Design review of a minibinder against a 4Fe-4S Mo/W bis-MGD-type domain-containing protein

Target sequence, possibly one domain of the full protein: MKTSFTCIVCPVGCSLQVEEQDGKVLNISGNRCPKGHGYALQEMTAPVRNIATSIRIKGGELPLASVRLSAPIPKKDIFRAMEEIRKVTIHAPVHIGDVAVRHLLGTEVDVVVTKNVLEA

Starting binder, 67 residues: HKLMALDYGFFSVYVPYDRLSDEQILEIFKQVLLLYKQFIYNHIPRTSENDRSITRELEEIVERIAN

Computed backbone of the complex, before any changes:
Amino acid sequence: MKTSFTCIVCPVGCSLQVEEQDGKVLNISGNRCPKGHGYALQEMTAPVRNIATSIRIKGGELPLASVRLSAPIPKKDIFRAMEEIRKVTIHAPVHIGDVAVRHLLGTEVDVVVTKNVLEA
Amino acid sequence: HKLMALDYGFFSVYVPYDRLSDEQILEIFKQVLLLYKQFIYNHIPRTSENDRSITRELEEIVERIAN
Repeated sequence: MKTSFTCIVCPVGCSLQVEEQDGKVLNISGNRCPKGHGYALQEMTAPVRNIATSIRIKGGELPLASVRLSAPIPKKDIFRAMEEIRKVTIHAPVHIGDVAVRHLLGTEVDVVVTKNVLEA
Repeated sequence: HKLMALDYGFFSVYVPYDRLSDEQILEIFKQVLLLYKQFIYNHIPRTSENDRSITRELEEIVERIAN
């Protein structure tokens, strides 16, 4: 079976072709660099997504602080993950490295603050 | 004016927070989040056309809510 998609690792946007049979990747082509090959392999076998978003802050100079996941999560879980993050409000002050949500969706992944937000 | 970034990794939405209420900023965040979900889930390619289209949608969201 052949699947086609566009590499998003860099602006080149290589058109990737992946040949697969019985859940095994047989061939990957169209990539212009090793990162494209790795991207295609990951996407075909265990697609993951990295999330960078914001979390609600109460009492801060700003009402939001940027956050990121400590590790990627499965693609199938991203909408649930984003909904869990959307429900959380934390209080200022917050600092880079603070864990806003521990064990997101019961996993080993944490939601980590990436911006300092001082009290108002 | 002062800007805050709603950072989504490889793109950011810049919001003039010194001119907006917290409620306006949170509404911008909500609207941008709808676009971000689709962008991340689908791995939308970074082409000039897609980037211009997304930028236009983001600017319209900010303009509508700020005005």

The site spans the target's strand residues Ala52, Thr53, Ser54 and Leu64, a loop carrying Leu62 and Pro63, and a hydrophobic helical face of Ile78, Phe79 and Met82. Target Arg49, Arg56, Lys75 and Arg86 add positive charge. The binder covers this surface mainly with its first helix, helped by a strand and loops. All structures and binding outcomes here are computed predictions, with no measurement behind them. Each variant is built on and compared with the reference, the best design up to that point.

Variant 1. With Leu33→Asp and Lys37→Ala, the binder comes out far ahead in the prediction. In the first helix, Leu33 only grazes target Thr53, Met82 and Arg86, whereas Asp33 hydrogen-bonds to the threonine, rests against the methionine and forms a salt bridge with the arginine. Binder Ala37 keeps the lysine's contacts with target Phe79 and Met82 without bringing a charge to that hydrophobic face. Either mutation could account for the gain, and both enter the reference.

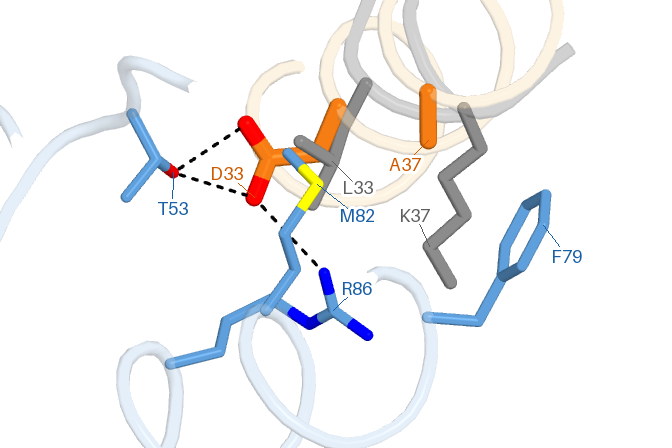
Leu33→Asp and Lys37→Ala, with old side chains in gray, new ones in orange, and target Thr53, Phe79, Met82 and Arg86 in blue. Each close-up shows one of several predicted models, with close polar atoms joined by dashes; a bond that most other predictions lack is treated as absent in the text.

Variant 2. Gln38→Asp and His43→Asp make the design more likely to bind, by the model. The binder's loop residue His43 touches target Ile8 and hydrogen-bonds to target Tyr39 and Arg49; the aspartate instead forms salt bridges with target Arg49 and Lys75. In the helix, binder Asp38 largely gives up the glutamine's contact with target Phe79. Charge pairing is a plausible explanation, though neither mutation is tested alone. Both are carried forward.

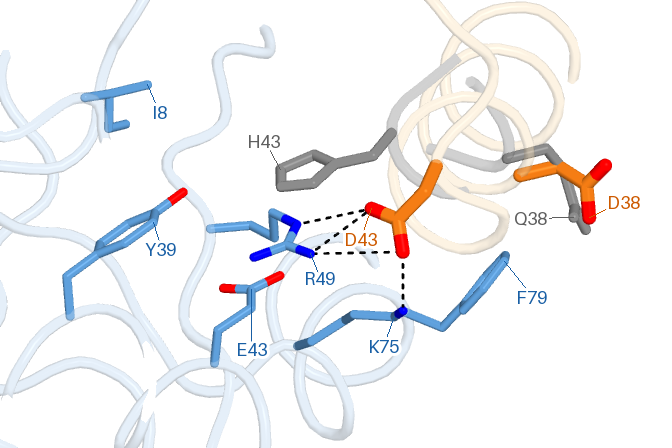
Gln38→Asp and His43→Asp with target Ile8, Tyr39, Arg49, Lys75 and Phe79.

Variant 3. Phe29→Asn with Lys30→Asp falls behind in the prediction, so the reference stands. Binder Phe29 reaches from the first helix to target Ser54, Leu64 and Arg86, and asparagine retains only the leucine contact. Binder Asp30 forms a salt bridge with target Arg86, which the lysine merely lies against. The lost packing may outweigh the added charge pair.

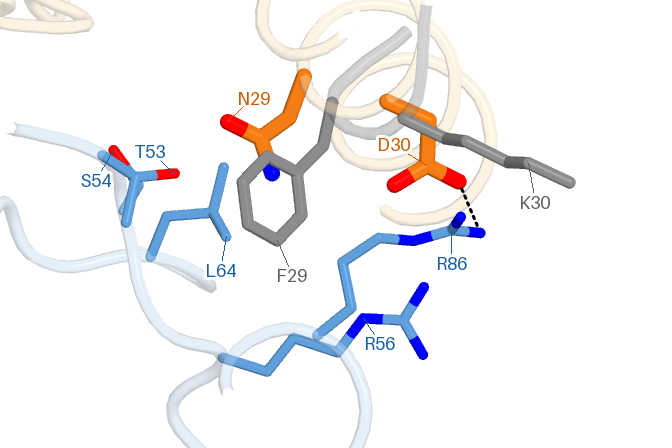
Phe29→Asn and Lys30→Asp beside target Thr53, Ser54, Arg56, Leu64 and Arg86.

Variant 4. Tyr8→Val leaves predicted binding about level and is not kept. The binder's loop tyrosine lies against target Ala52 and Thr53, while valine hardly reaches the target. Binder Gly9 gains a backbone hydrogen bond with target Ala52 as binder Tyr36 loses its bond to that residue, so the changes may cancel.

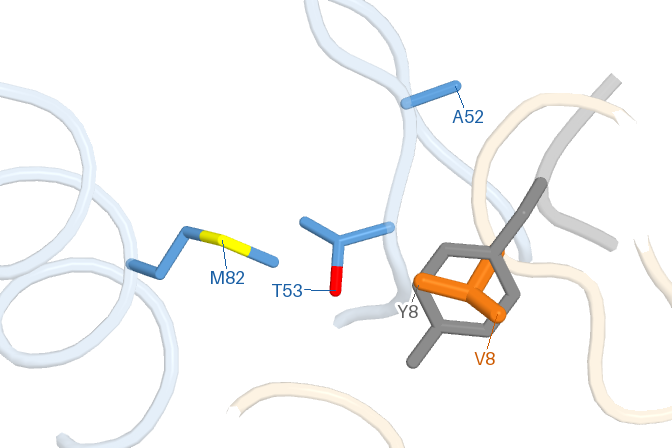
Tyr8→Val near target Ala52, Thr53 and Met82.

Variant 5. Combining Tyr8→Trp and Ala37→Ile makes binding far less likely, by the model, and both are dropped. In the reference, binder Tyr8 meets target Ala52 and Thr53, and binder Ala37 meets target Phe79 and Met82. The variant cannot be placed reliably on the target, so there are no new contacts to interpret. Both side chains grow, which makes crowding possible but unproven.

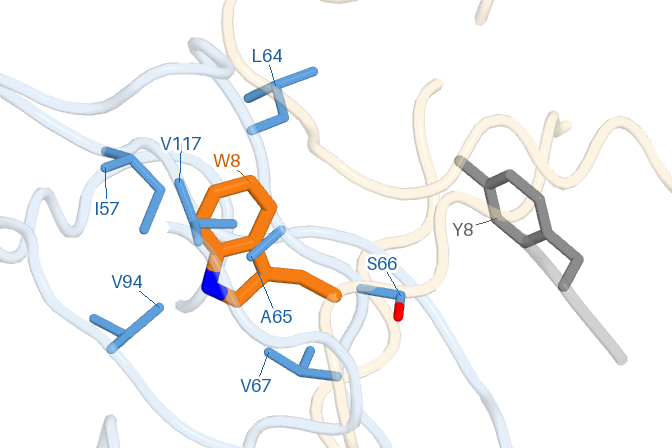
Tyr8→Trp, overlaid on the reference pose, with target residues including Ile57, Leu64, Ser66 and Val67.

Variant 6. The pair Phe29→Asp and Ala37→Met comes out far behind in the prediction and is set aside. Binder Asp29 keeps contact with target Leu64 and forms a salt bridge with target Arg86, but loses target Ser54. Binder Met37 extends beyond the alanine's partners to target Ile51 and Ile78. Elsewhere, binder Met4 loses target Pro63 and Leu64, suggesting that extra bulk at one position, the missing ring at the other, or both shift how the binder sits.

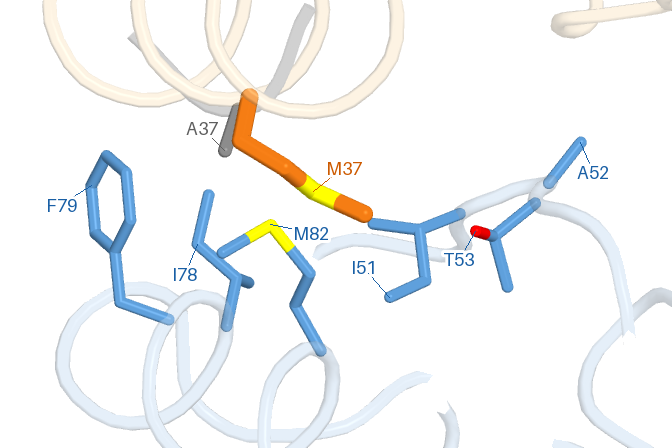
Ala37→Met among target Ile51, Ala52, Thr53, Ile78, Phe79 and Met82.

Variant 7. Leu26→Lys makes no appreciable difference to the prediction, and leucine stays. Both side chains reach from the first helix to target Arg56. Lysine brings a like charge close to that arginine, but its flexible chain may preserve enough packing to offset the repulsion.

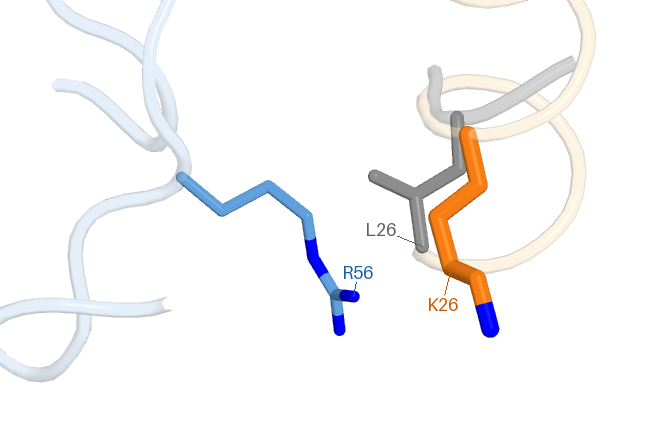
Leu26→Lys next to target Arg56.

Variant 8. A binder carrying Asp33→Ser and Ala37→Ile is less likely to bind, by the model. Serine gives up the aspartate's hydrogen bond to target Thr53 and salt bridge to target Arg86. Binder Ile37 adds a contact with target Ile78, but binder Ile40 loses its own contact there. The cost could come from the missing polar interactions or the branched side chain, and neither mutation is retained.

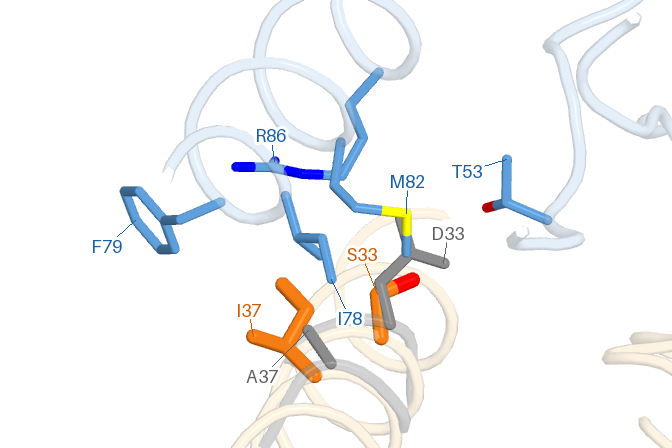
Asp33→Ser and Ala37→Ile with target Thr53, Ile78, Phe79, Met82 and Arg86.

Variant 9. Leu58→Ala moves the design ahead in the prediction and joins the reference. The position lies in the binder's second helix, where neither side chain makes lasting contact with the target, so the contacts do not explain the gain. Alanine favors helices, and an effect on the binder's own fold is conceivable.

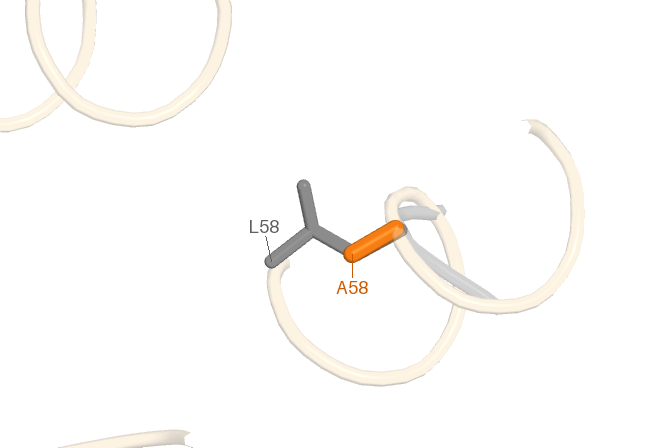
Leu58→Ala, with no target residue near enough to be drawn.

Variant 10. Arg19→Lys and Leu34→Arg together come out about even with the reference in the prediction and are not adopted. Binder position 19, in a loop, has no stable target partner with either residue. In the helix, Arg34 lies against target Phe79 as leucine does, perhaps using the hydrocarbon portion of its side chain.

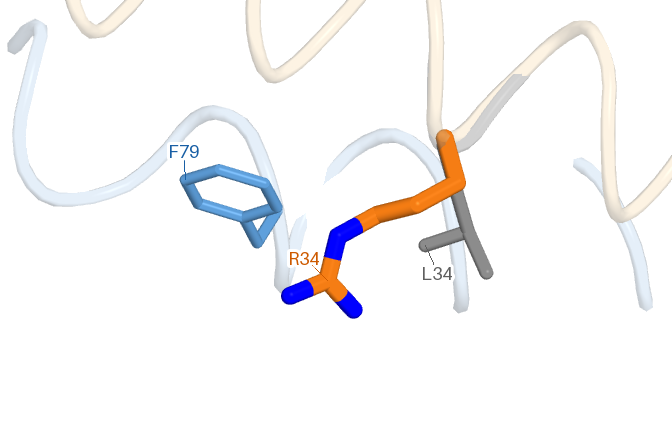
Leu34→Arg beside target Phe79.

Variant 11. After Ile40→Glu, the design is about as likely to bind as before, by the model. Binder Ile40, late in the first helix, contacts target Arg49 and Ile78. Glutamate only brushes target Lys75 and Ile78 and forms no salt bridge despite the positive charges nearby. The isoleucine's packing appears dispensable, though it remains in the reference.

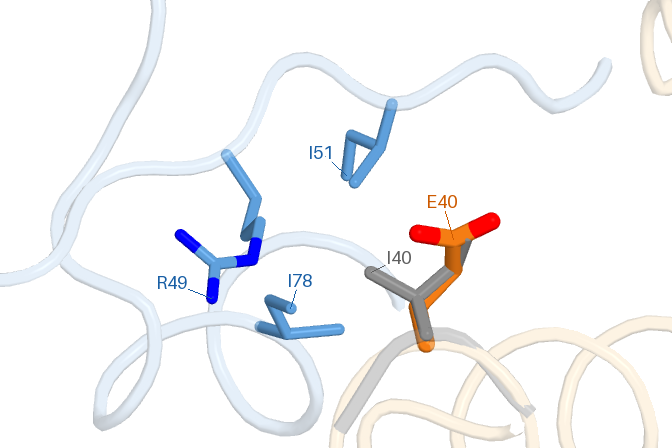
Ile40→Glu near target Arg49, Ile51 and Ile78.

Variant 12. Asp7→Glu with Phe29→Lys leaves the prediction essentially unchanged, and neither is carried forward. Either acid at binder strand position 7 only skims target Ala52, Thr53 and Ser66. Binder Lys29 loses the ring's contact with target Arg86, but still lies along target Leu64 and adds hydrogen bonds to target Thr53 and Ser54. Those bonds may compensate for the ring.

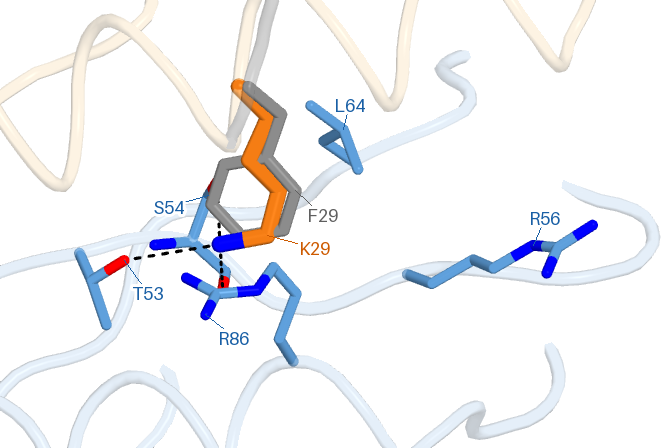
Phe29→Lys with target Thr53, Ser54, Arg56, Leu64 and Arg86.

Variant 13. Phe29→Leu roughly ties with the reference in predicted binding, so phenylalanine stays. Leucine keeps the contacts with target Leu64 and Arg86 while losing target Ser54. This single mutation indicates that the position need not be aromatic. Leucine and lysine both offer more hydrocarbon than asparagine or aspartate, which may be the useful distinction.

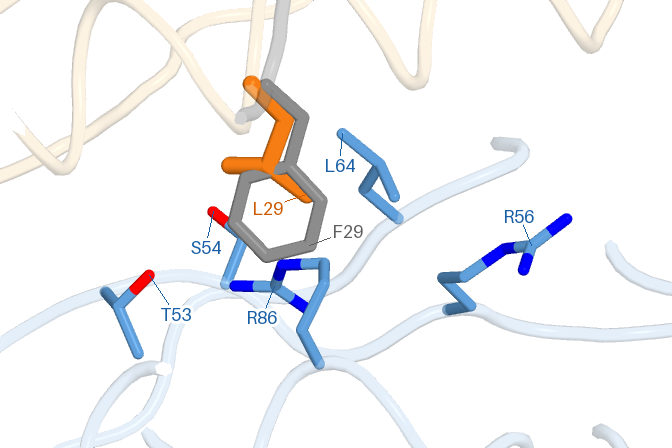
Phe29→Leu among target Thr53, Ser54, Arg56, Leu64 and Arg86.

Variant 14. Tyr17→Trp comes out neither ahead nor behind in the prediction and is left out. The binder's loop tyrosine hydrogen-bonds to the backbone of target Glu61 and covers target Leu62 and Pro63. Tryptophan touches all three without the hydrogen bond, so its broader ring may make up the difference.

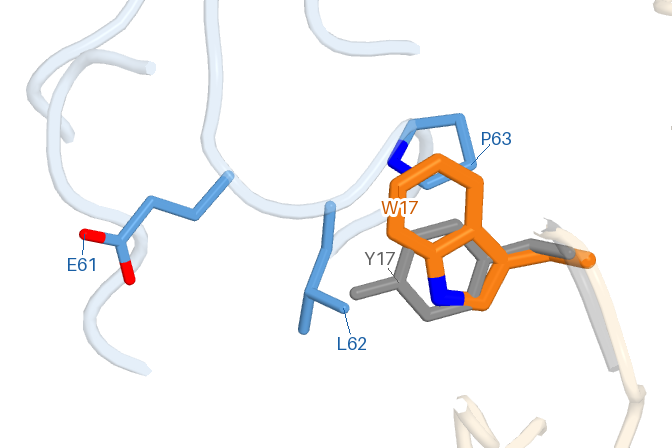
Tyr17→Trp beside target Glu61, Leu62 and Pro63.

Variant 15. Leu26→Ala and Tyr36→Glu put the design behind in the prediction, and the reference holds. In the first helix, Ala26 no longer reaches target Arg56. Binder Glu36 preserves the tyrosine's hydrogen bond to the backbone of target Ala52 and its contact with target Met82, but loses target Ile51. Reduced packing at either position, or a charge beside hydrophobic residues, could be responsible.

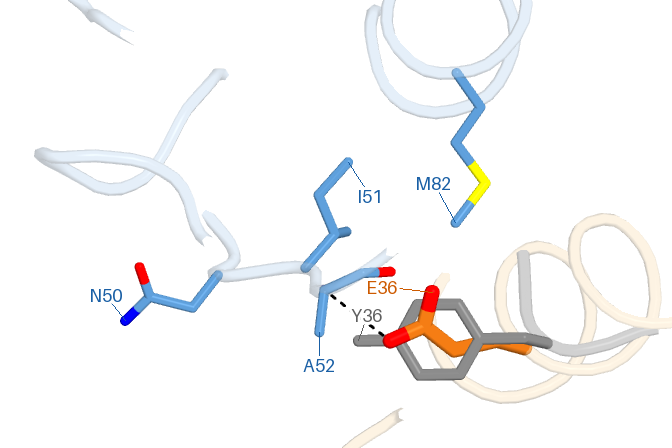
Tyr36→Glu near target Asn50, Ile51, Ala52 and Met82.

Variant 16. With Ala37→Tyr and Tyr41→Gly, the design is far less likely to bind, by the model, and neither is kept. Binder Tyr37 trades the alanine's contact with target Phe79 for target Ile51, Ile78 and Met82. Binder Gly41 loses the backbone hydrogen bond to target Lys75 and most of the tyrosine's packing against that lysine and target Phe79. Glycine may also loosen the helix, while the new ring may displace it; the two effects cannot be separated.

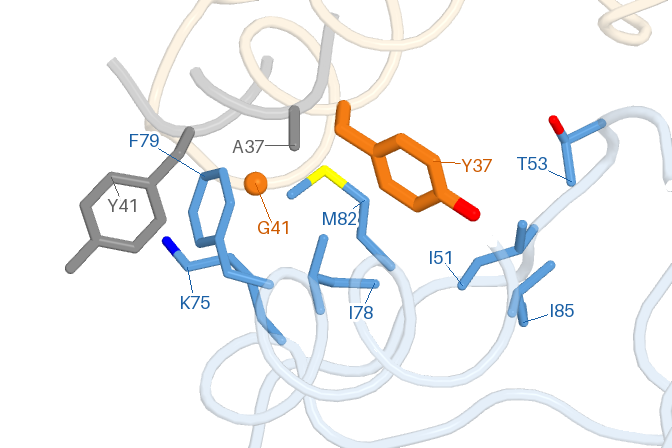
Ala37→Tyr and Tyr41→Gly with target residues including Ile51, Lys75, Ile78, Phe79 and Met82.

The best design overall is variant 9, which carries Leu33→Asp, Lys37→Ala, Gln38→Asp, His43→Asp and Leu58→Ala. It comes out far ahead of the starting binder in the prediction, and its interface is modelled with confidence.

Final sequence: HKLMALDYGFFSVYVPYDRLSDEQILEIFKQVDLLYADFIYNDIPRTSENDRSITREAEEIVERIAN

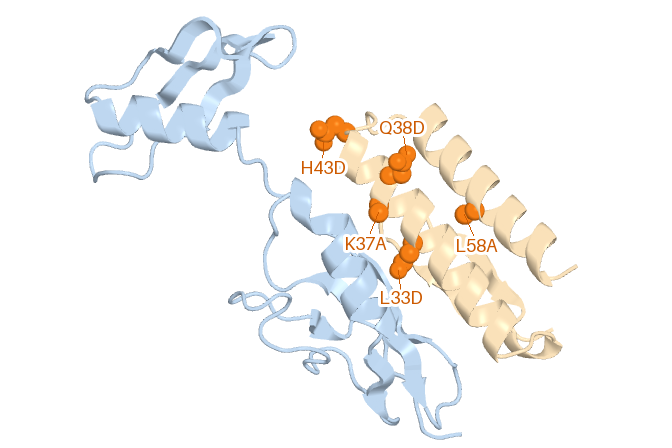
The final complex, with the target in pale blue, the binder in pale orange, and side chains that differ from the start as orange spheres.

The predictions favor a binder helix that covers the target's hydrophobic face, with acidic residues placed to meet the surrounding positive charges. Binder Asp33 pairs with target Arg86 and Thr53, and binder Asp43 with target Arg49 and Lys75, although each arrives with a second mutation. Negative charge alone is not enough: glutamate at binder position 40 adds nothing, and the paired variants with acids at 29, 30 or 36 fall behind.

For packing, the predictions favor a small residue at binder position 37, facing target Phe79. Every variant that enlarges this alanine falls behind, though always alongside another change. Binder position 29 suits a side chain with enough hydrocarbon to cover target Leu64, such as phenylalanine, leucine or lysine. Binder Tyr36 and Tyr41 combine packing with hydrogen bonds and appear worth keeping, as does Ala58 away from the interface. Binder positions 8, 17, 26, 34 and 40 each tolerate at least one substitute. On the modelled evidence, the changes to avoid are bulk at 37, short polar residues at 29, and loss of Asp33, Tyr36 or Tyr41.